Interviewer: What is the target, and where does the binder sit?

Designer: It is a JAB domain-containing protein from Halobacteria. The site spans a helix and neighbouring strands and loops, mixing greasy and polar side chains.

Interviewer: Here is the target sequence: MTPRLLVTADVCSKTRRGLRSHSPPHEDHEGVVYWAGRSIPDESTKVALSVVVPEATTTPGSYDVSSVANAAVINAIHEHDLELIATVHSHPGERTSHSDLDSEAAQLPHDGYFSIVVPNYAEDGVRPYTECGVHVYRDGTFVELDASAIEDRVETLPSAPSYVDTREQ

And the starting 86-residue minibinder: SSVKDIMQDLLDYVKPYLEENPEVIEAFEKAIENAGGGGPSLNEFVLLVLEALKKEGVDLEEVAKEMDRRIEKWRKRMREEARRRQ

Backbone model:
């Protein structure tokens, strides 16, 4: 079963910022961020709450994150009592495939991890999700979701203030 | 494939930390089998391995440095092989 992925509007906007932050001032590069958040108790729903930007070496056609840089990401996520939810990276142009995918559903470690490929150097951000390549990890492979599955499984939650006091005079 | 080789080398290196969770090792071995054909990229593989190690309470600093040393050695070998094909 494909998990639901709930993404706050703030994560969406910060994802664009993070992906584009890898680009130097006059050239678009591929970028990468990670989504951190929580899985709901049955692990059928995941909520992306934070964007983590790794140190990376990037070019217009690639990105590279060292194991040391990835360890810093993992440490930061765990320090905040969050879980790794997705890798999100951008590509030049409209090609958003992760790779050829063919897998059977199974419950293994890291099942339900998302990998999202954003077209056009994330110029227009991560929405609509149907223009992205959305992939879910199952039994050792990433399975690409079609547009119908993306619409059914990936939703944006509004970003609301954490506190509103309507008693003010 | 050549990316499978580095993924297997990294998994073999970290296996002692994961011995009490053979199902995790098996999951990574399956991921390696599918590398280059729908499995994780090298970056995704490293990220997921580091997460599994963190869940086991492993201090990631020295492990990540060693993983980077092995990746760089593998990259040098791949560059040398590419030159020989010219």
């Amino acid at each position: 079963m494909t998990p639901r992925l709930l993404v706050t509007a703030d994560v969406c906007s910060k994802t664009r910022r993070g992906l584009r932050s890898h680009s130097p001032p006059h050239e678009d590069h591929e970028g990468v961020v990670y989504w951190a958040g929580r899985s709901i108790p049955d692990e059928s729903t995941k909520v992306a709450l934070s964007v983590v930007v790794p140190e990376a070496t990037t070019t217009p056609g690639s990105y590279d994150v060292s194991s040391v840089a990835n360890a810093a990401v993992i440490n930061a996520i765990h320090e905040h009592d969050l879980e790794l939810i997705a890798t999100v990276h951008s590509h030049p142009g409209e090609r958003t495939s992760h790779s050829d995918l063919d897998s059977e559903a199974a419950q293994l470690p890291h099942d339900g991890y998302f990998s999202i490929v954003v077209p056009n150097y994330a110029e227009d951000g991560v929405r609509p999700y149907t223009e992205c390549g959305v992939h879910v990890y199952r039994d050792g492979t990433f399975v690409e979701l079609d547009a119908s599955a993306i619409e059914d499984r990936v939703e944006t939650l509004p970003s609301a203030p954490s506190y509103v006091d309507t008693r003010e005079q | 494939s050549s990316v499978k080789d580095i993924m297997q080398d990294l998994l073999d290196y970290v296996k002692p930390y994961l011995e009490e969770n053979p199902e995790v090792i098996e999951a990574f071995e399956k991921a390696i089998e599918n590398a280059g054909g729908g499995g994780p990229s090298l970056n995704e593989f490293v990220l997921l391995v580091l997460e599994a190690l963190k869940k086991e309470g492993v201090d990631l600093e020295e492990v990540a440095k060693e993983m980077d040393r092995r990746i760089e050695k593998w990259r040098k070998r791949m560059r040398e092989e590419a030159r020989r094909r010219q």

What kind of evidence do we have?

Designer: All structures and binding effects here are computed, not measured.

Interviewer: Take D68L. The binder's Asp68, in helix 4, touches target Ser66 and hydrogen-bonds to Ser67 and the Val68 backbone.

Designer: Predicted binding is improved, making this mutant the incumbent. Leu68 rests against target Val68 and keeps a backbone hydrogen bond to Ser67. Greasy contact may compensate for the lost polar bonds.

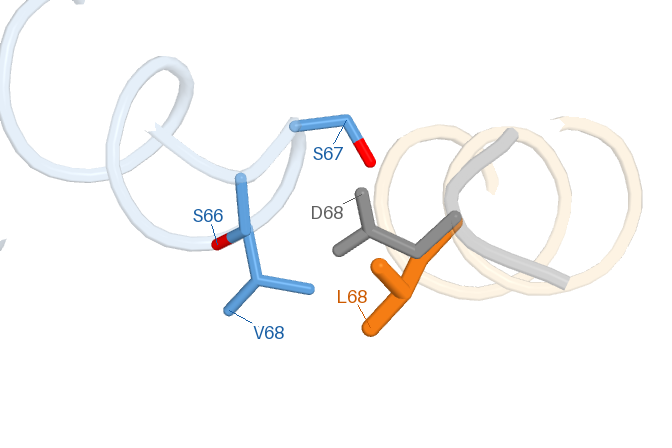
D68L beside target Ser66, Ser67 and Val68, with the old side chain gray, the new one orange and the target blue. Throughout, dashed lines are the polar contacts of just the one model drawn; the description keeps to bonds found in a majority of the models.

Interviewer: What about E51R+A64T+R75Q? Binder Glu51 touches target Ile74 and bonds to Leu84's backbone, binder Ala64 meets target Ser67 and Val68, and binder Arg75 forms a salt bridge with target Asp64.

Designer: The calculation strongly disfavors it and finds no reliable binding arrangement. Charge reversal, crowding or the missing salt bridge could each contribute.

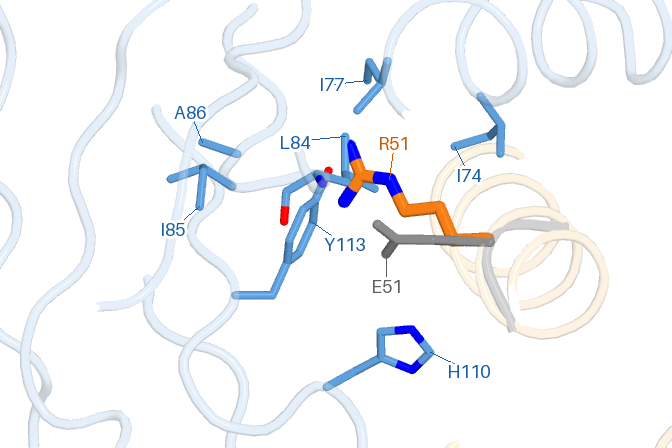
E51R overlaid on the earlier pose, near target Ile74, Leu84 and His110.

Interviewer: And K54P? The binder's Lys54, in helix 3, lies along target Ile74 and His78 and hydrogen-bonds to Asn75.

Designer: Predicted binding is sharply reduced. Pro54 makes no lasting contact, and proline probably disturbs the helix too.

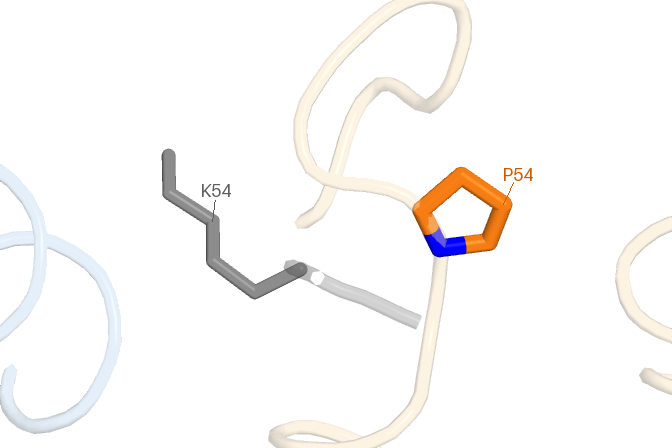
K54P, with the old binder overlaid on the new pose and no target residue close enough to draw.

Interviewer: How does L68I fare? Binder Leu68 touches target Val68 and has that backbone bond to Ser67.

Designer: It underperforms badly in silico. Ile68 touches both residues, but the backbone bonds from binder positions 64 and 68 to target Ser67 disappear. Unlike leucine and aspartate, isoleucine branches right beside the backbone, which may fit poorly here.

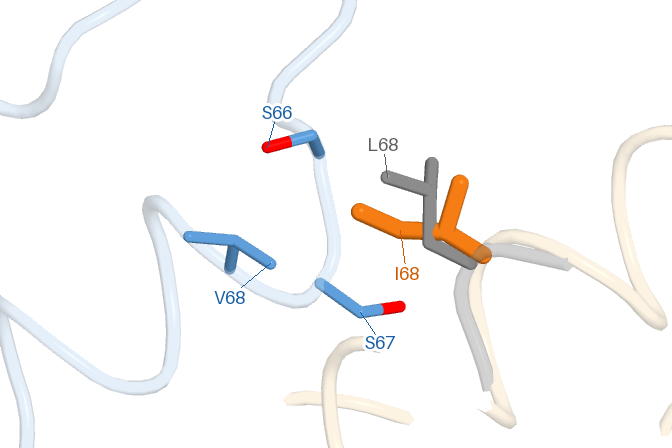
L68I beside target Ser66, Ser67 and Val68.

Interviewer: What of L50T? Binder Leu50, in helix 3, sits against target Asn70 and Ala71.

Designer: There is a large drop in predicted binding. Thr50 touches target Ala71 and Ile74, while the binder's helix 2 loses contact with target Leu108 and His110. A small polar residue probably fills this space less well.

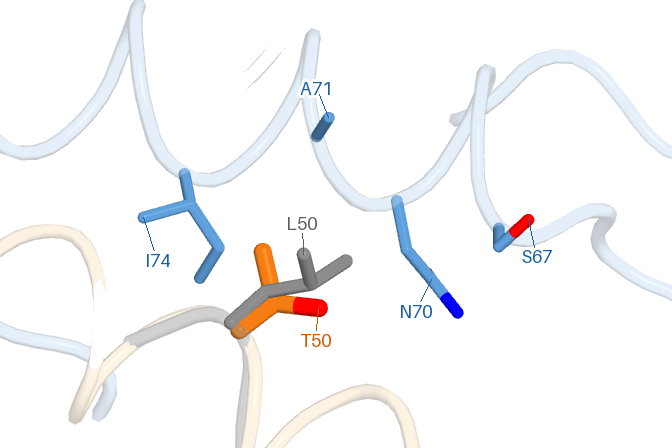
L50T among target Ser67, Asn70, Ala71 and Ile74.

Interviewer: And V46L, where the binder's Val46 touches target Ser67?

Designer: It is disfavored by the calculation. Leu46 still meets that serine, and binder Leu50 and Ala64 now touch it too, so the contacts don't explain the loss.

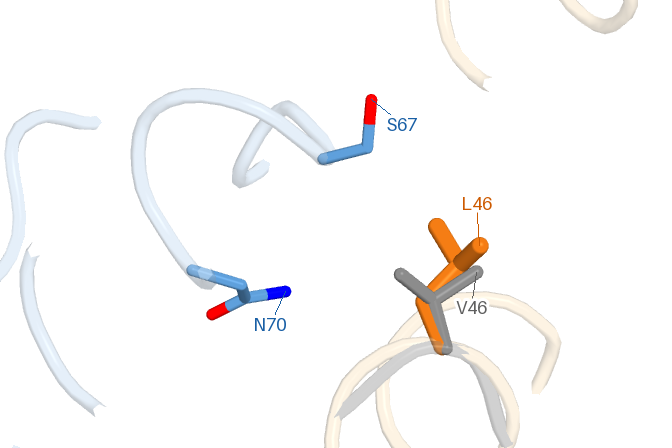
V46L near target Ser67 and Asn70.

Interviewer: Consider A64R. Binder Ala64, in helix 4, touches target Val68 and bonds through its backbone to Ser67.

Designer: Predicted binding is greatly reduced, and the binder has no dependable placement. The helices likely sit too close here for arginine.

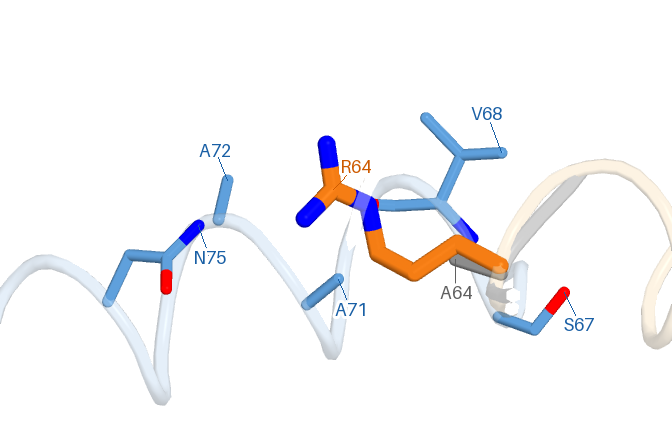
A64R overlaid on the earlier pose, near target Ser67, Val68 and Ala71.

Interviewer: What does E51K do? Binder Glu51, in helix 3, lies against target Ile74 and Leu84, bonding to the latter's backbone.

Designer: This mutant heavily underperforms in silico, with no trustworthy complex. Lysine cannot accept hydrogen bonds as glutamate does, and its positive charge may be unwelcome.

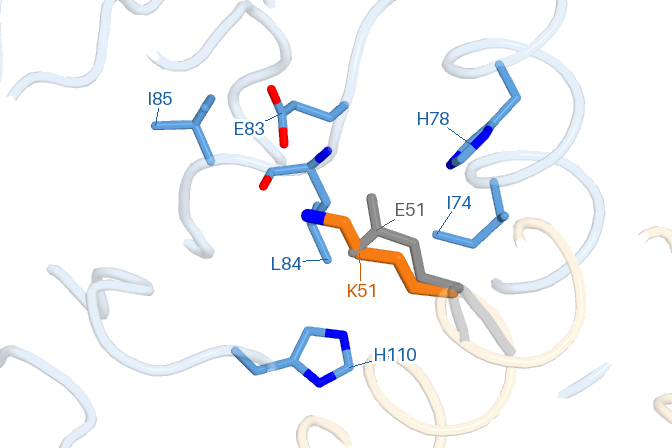
E51K overlaid on the earlier pose, near target Ile74, His78, Leu84 and His110.

Interviewer: How about N43Y? Binder Asn43, in helix 3, hydrogen-bonds to target Tyr34 and Asn70.

Designer: It is strongly disfavored by the calculation, which leaves the docking uncertain. A small amide can serve both partners, whereas an aromatic ring probably cannot fit.

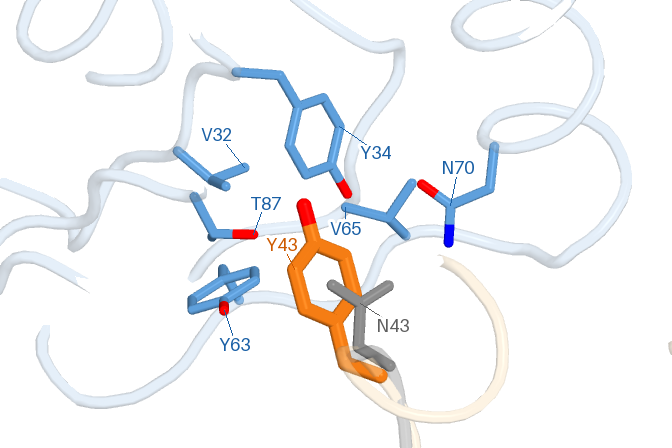
N43Y overlaid on the earlier pose, near target Tyr34, Val65 and Asn70.

Interviewer: And E51D, shortening the binder glutamate that meets target Ile74 and Leu84?

Designer: It outperforms the incumbent in silico and replaces it. Asp51 still touches both, trading the Leu84 backbone bond for hydrogen bonds to target His78 and His110. The shorter acid seems well placed between the histidines.

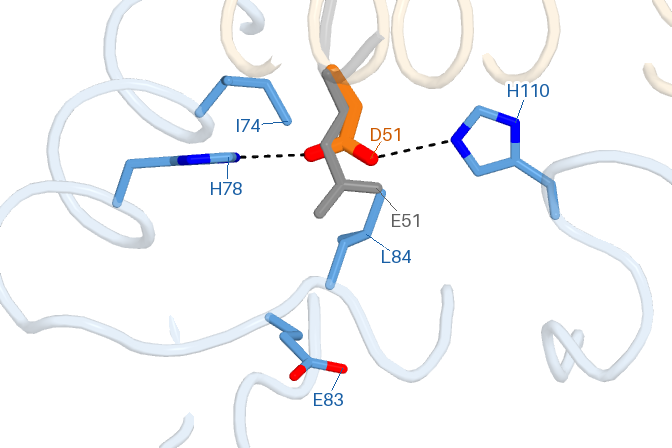
E51D among target Ile74, His78, Leu84 and His110.

Interviewer: What about L68D on that background? Binder Leu68 still contacts target Ser67 and Val68.

Designer: Predicted binding is essentially unchanged, so the incumbent keeps leucine. Asp68 regains its hydrogen bonds to target Ser67 and the Val68 backbone. Leucine's earlier advantage apparently depends on the rest of the interface.

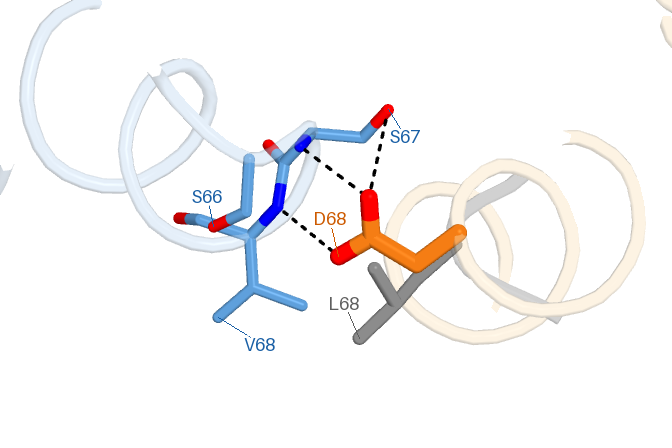
L68D beside target Ser66, Ser67 and Val68.

Interviewer: Take R75I. Binder Arg75, in helix 4, pairs with target Asp64.

Designer: Predicted binding falls steeply, and no convincing pose emerges. Isoleucine cannot make the salt bridge, which probably helps position this helix.

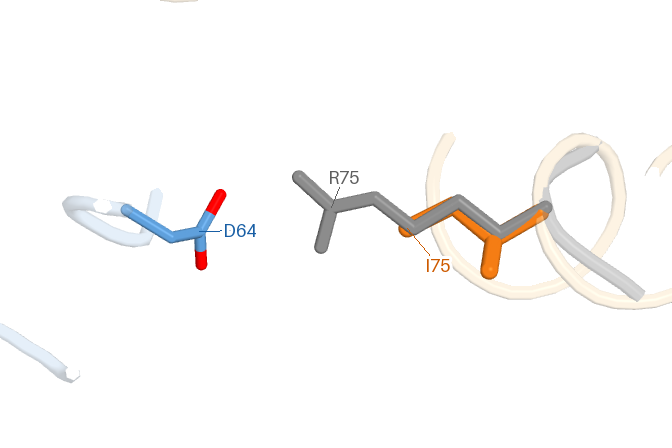
R75I overlaid on the earlier pose, near target Asp64.

Interviewer: And K30T+L48R+L50W? Binder Lys30 pairs with target Asp139, binder Leu48 touches target His110 and Tyr113, and binder Leu50 touches target Asn70 and Ala71.

Designer: The calculation disfavors it by a wide margin and cannot place it reliably. It removes a salt bridge, puts charge against an aromatic patch and adds bulk between helices, so no single mutation can be blamed.

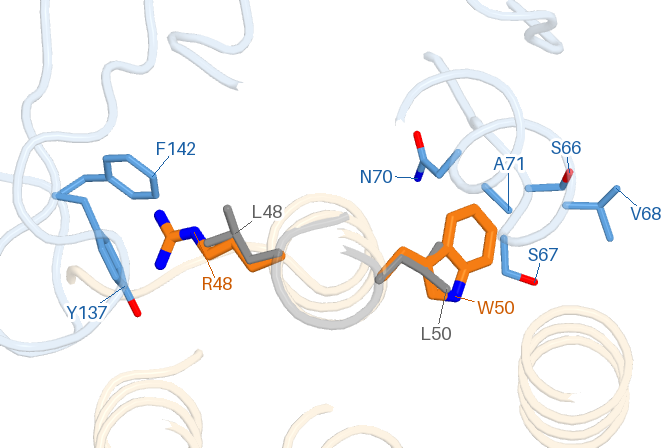
L50W and L48R overlaid on the earlier pose, near target Asn70, Ala71, Tyr137 and Phe142.

Interviewer: How does E33K+L48F+L68D do? Binder Glu33 has no persistent target contact, binder Leu48 meets target His110 and Tyr113, and binder Leu68 meets target Ser67 and Val68.

Designer: Predicted binding is improved, and this becomes the incumbent. Phe48 keeps both partners and reaches target Tyr137, Asp68 restores its hydrogen bonds, and Lys33 stays out of contact. Since L68D alone is neutral, aromatic packing is a plausible reason, but no mutant separates L48F from E33K.

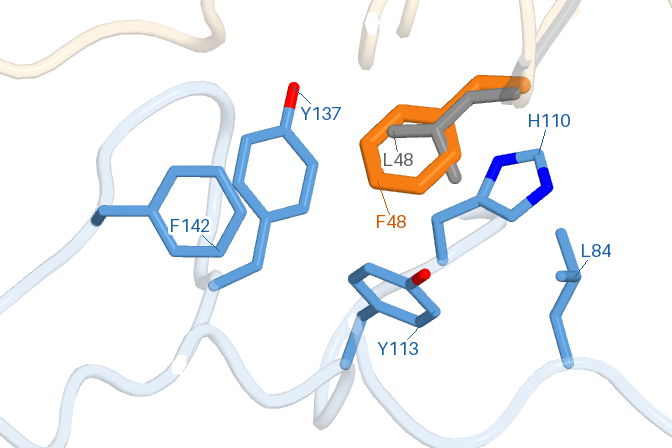
L48F among target His110, Tyr113 and Tyr137.

Interviewer: What of A27P+D68L+R75V? Binder Ala27 touches target Pro109, binder Asp68 bonds to target Ser67 and Val68, and binder Arg75 pairs with target Asp64.

Designer: It underperforms in silico. Pro27 still touches target Pro109, Leu68 resumes its earlier contacts, and Val75 has no partner. The lost salt bridge or a proline within helix 2 may be responsible.

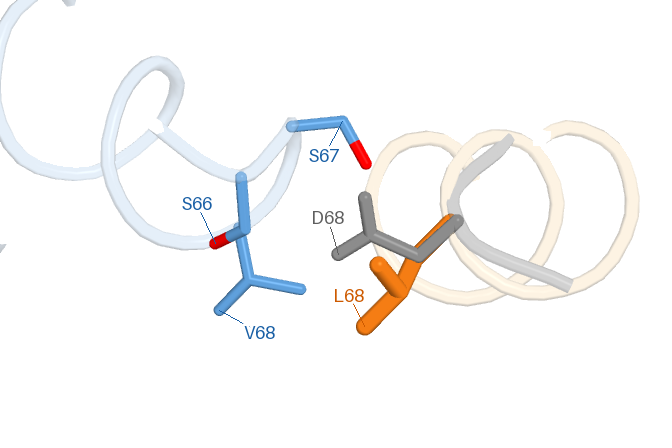
D68L beside target Ser66, Ser67 and Val68.

Interviewer: Which design comes out best overall?

Designer: The one carrying E33K+L48F+E51D relative to the start, with position 68 back to aspartate. Its predicted binding is greatly improved over the starting design, and its interface is modelled with confidence.

Its sequence is: SSVKDIMQDLLDYVKPYLEENPEVIEAFEKAIKNAGGGGPSLNEFVLFVLDALKKEGVDLEEVAKEMDRRIEKWRKRMREEARRRQ

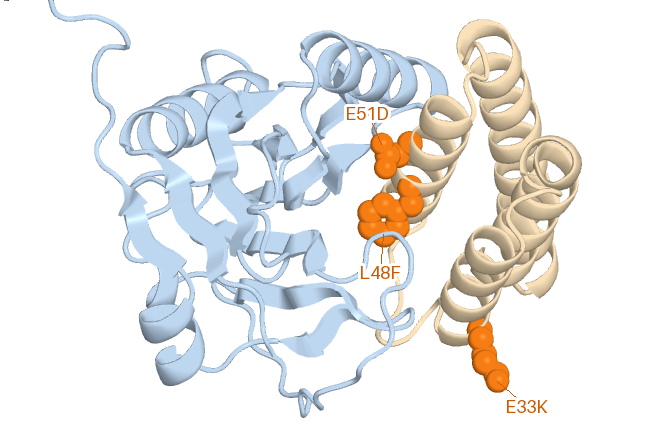
The final complex, with the target pale blue, the binder pale orange and side chains that differ from the start as orange spheres.

Interviewer: So what does this target want from a binder?

Designer: The predictions favor an interface centred on the binder's helix 3. It wants a small amide at binder position 43 for target Tyr34 and Asn70, valine at 46, leucine at 50, a short acid at 51 between target His78 and His110, and lysine at 54. Phenylalanine at 48 appears to suit the target's aromatic patch. Binder Leu47 against target Ile74 and Leu84, and binder Glu44 bonded to target Ser115, also contribute contacts but are never varied.

On helix 4, the calculation favors alanine at binder position 64, aspartate or leucine at 68, and arginine at 75 facing target Asp64. It argues against bulk at binder positions 43 and 64, positive charge at 51, threonine at 50, isoleucine at 68, proline at 54 and giving up Arg75's salt bridge.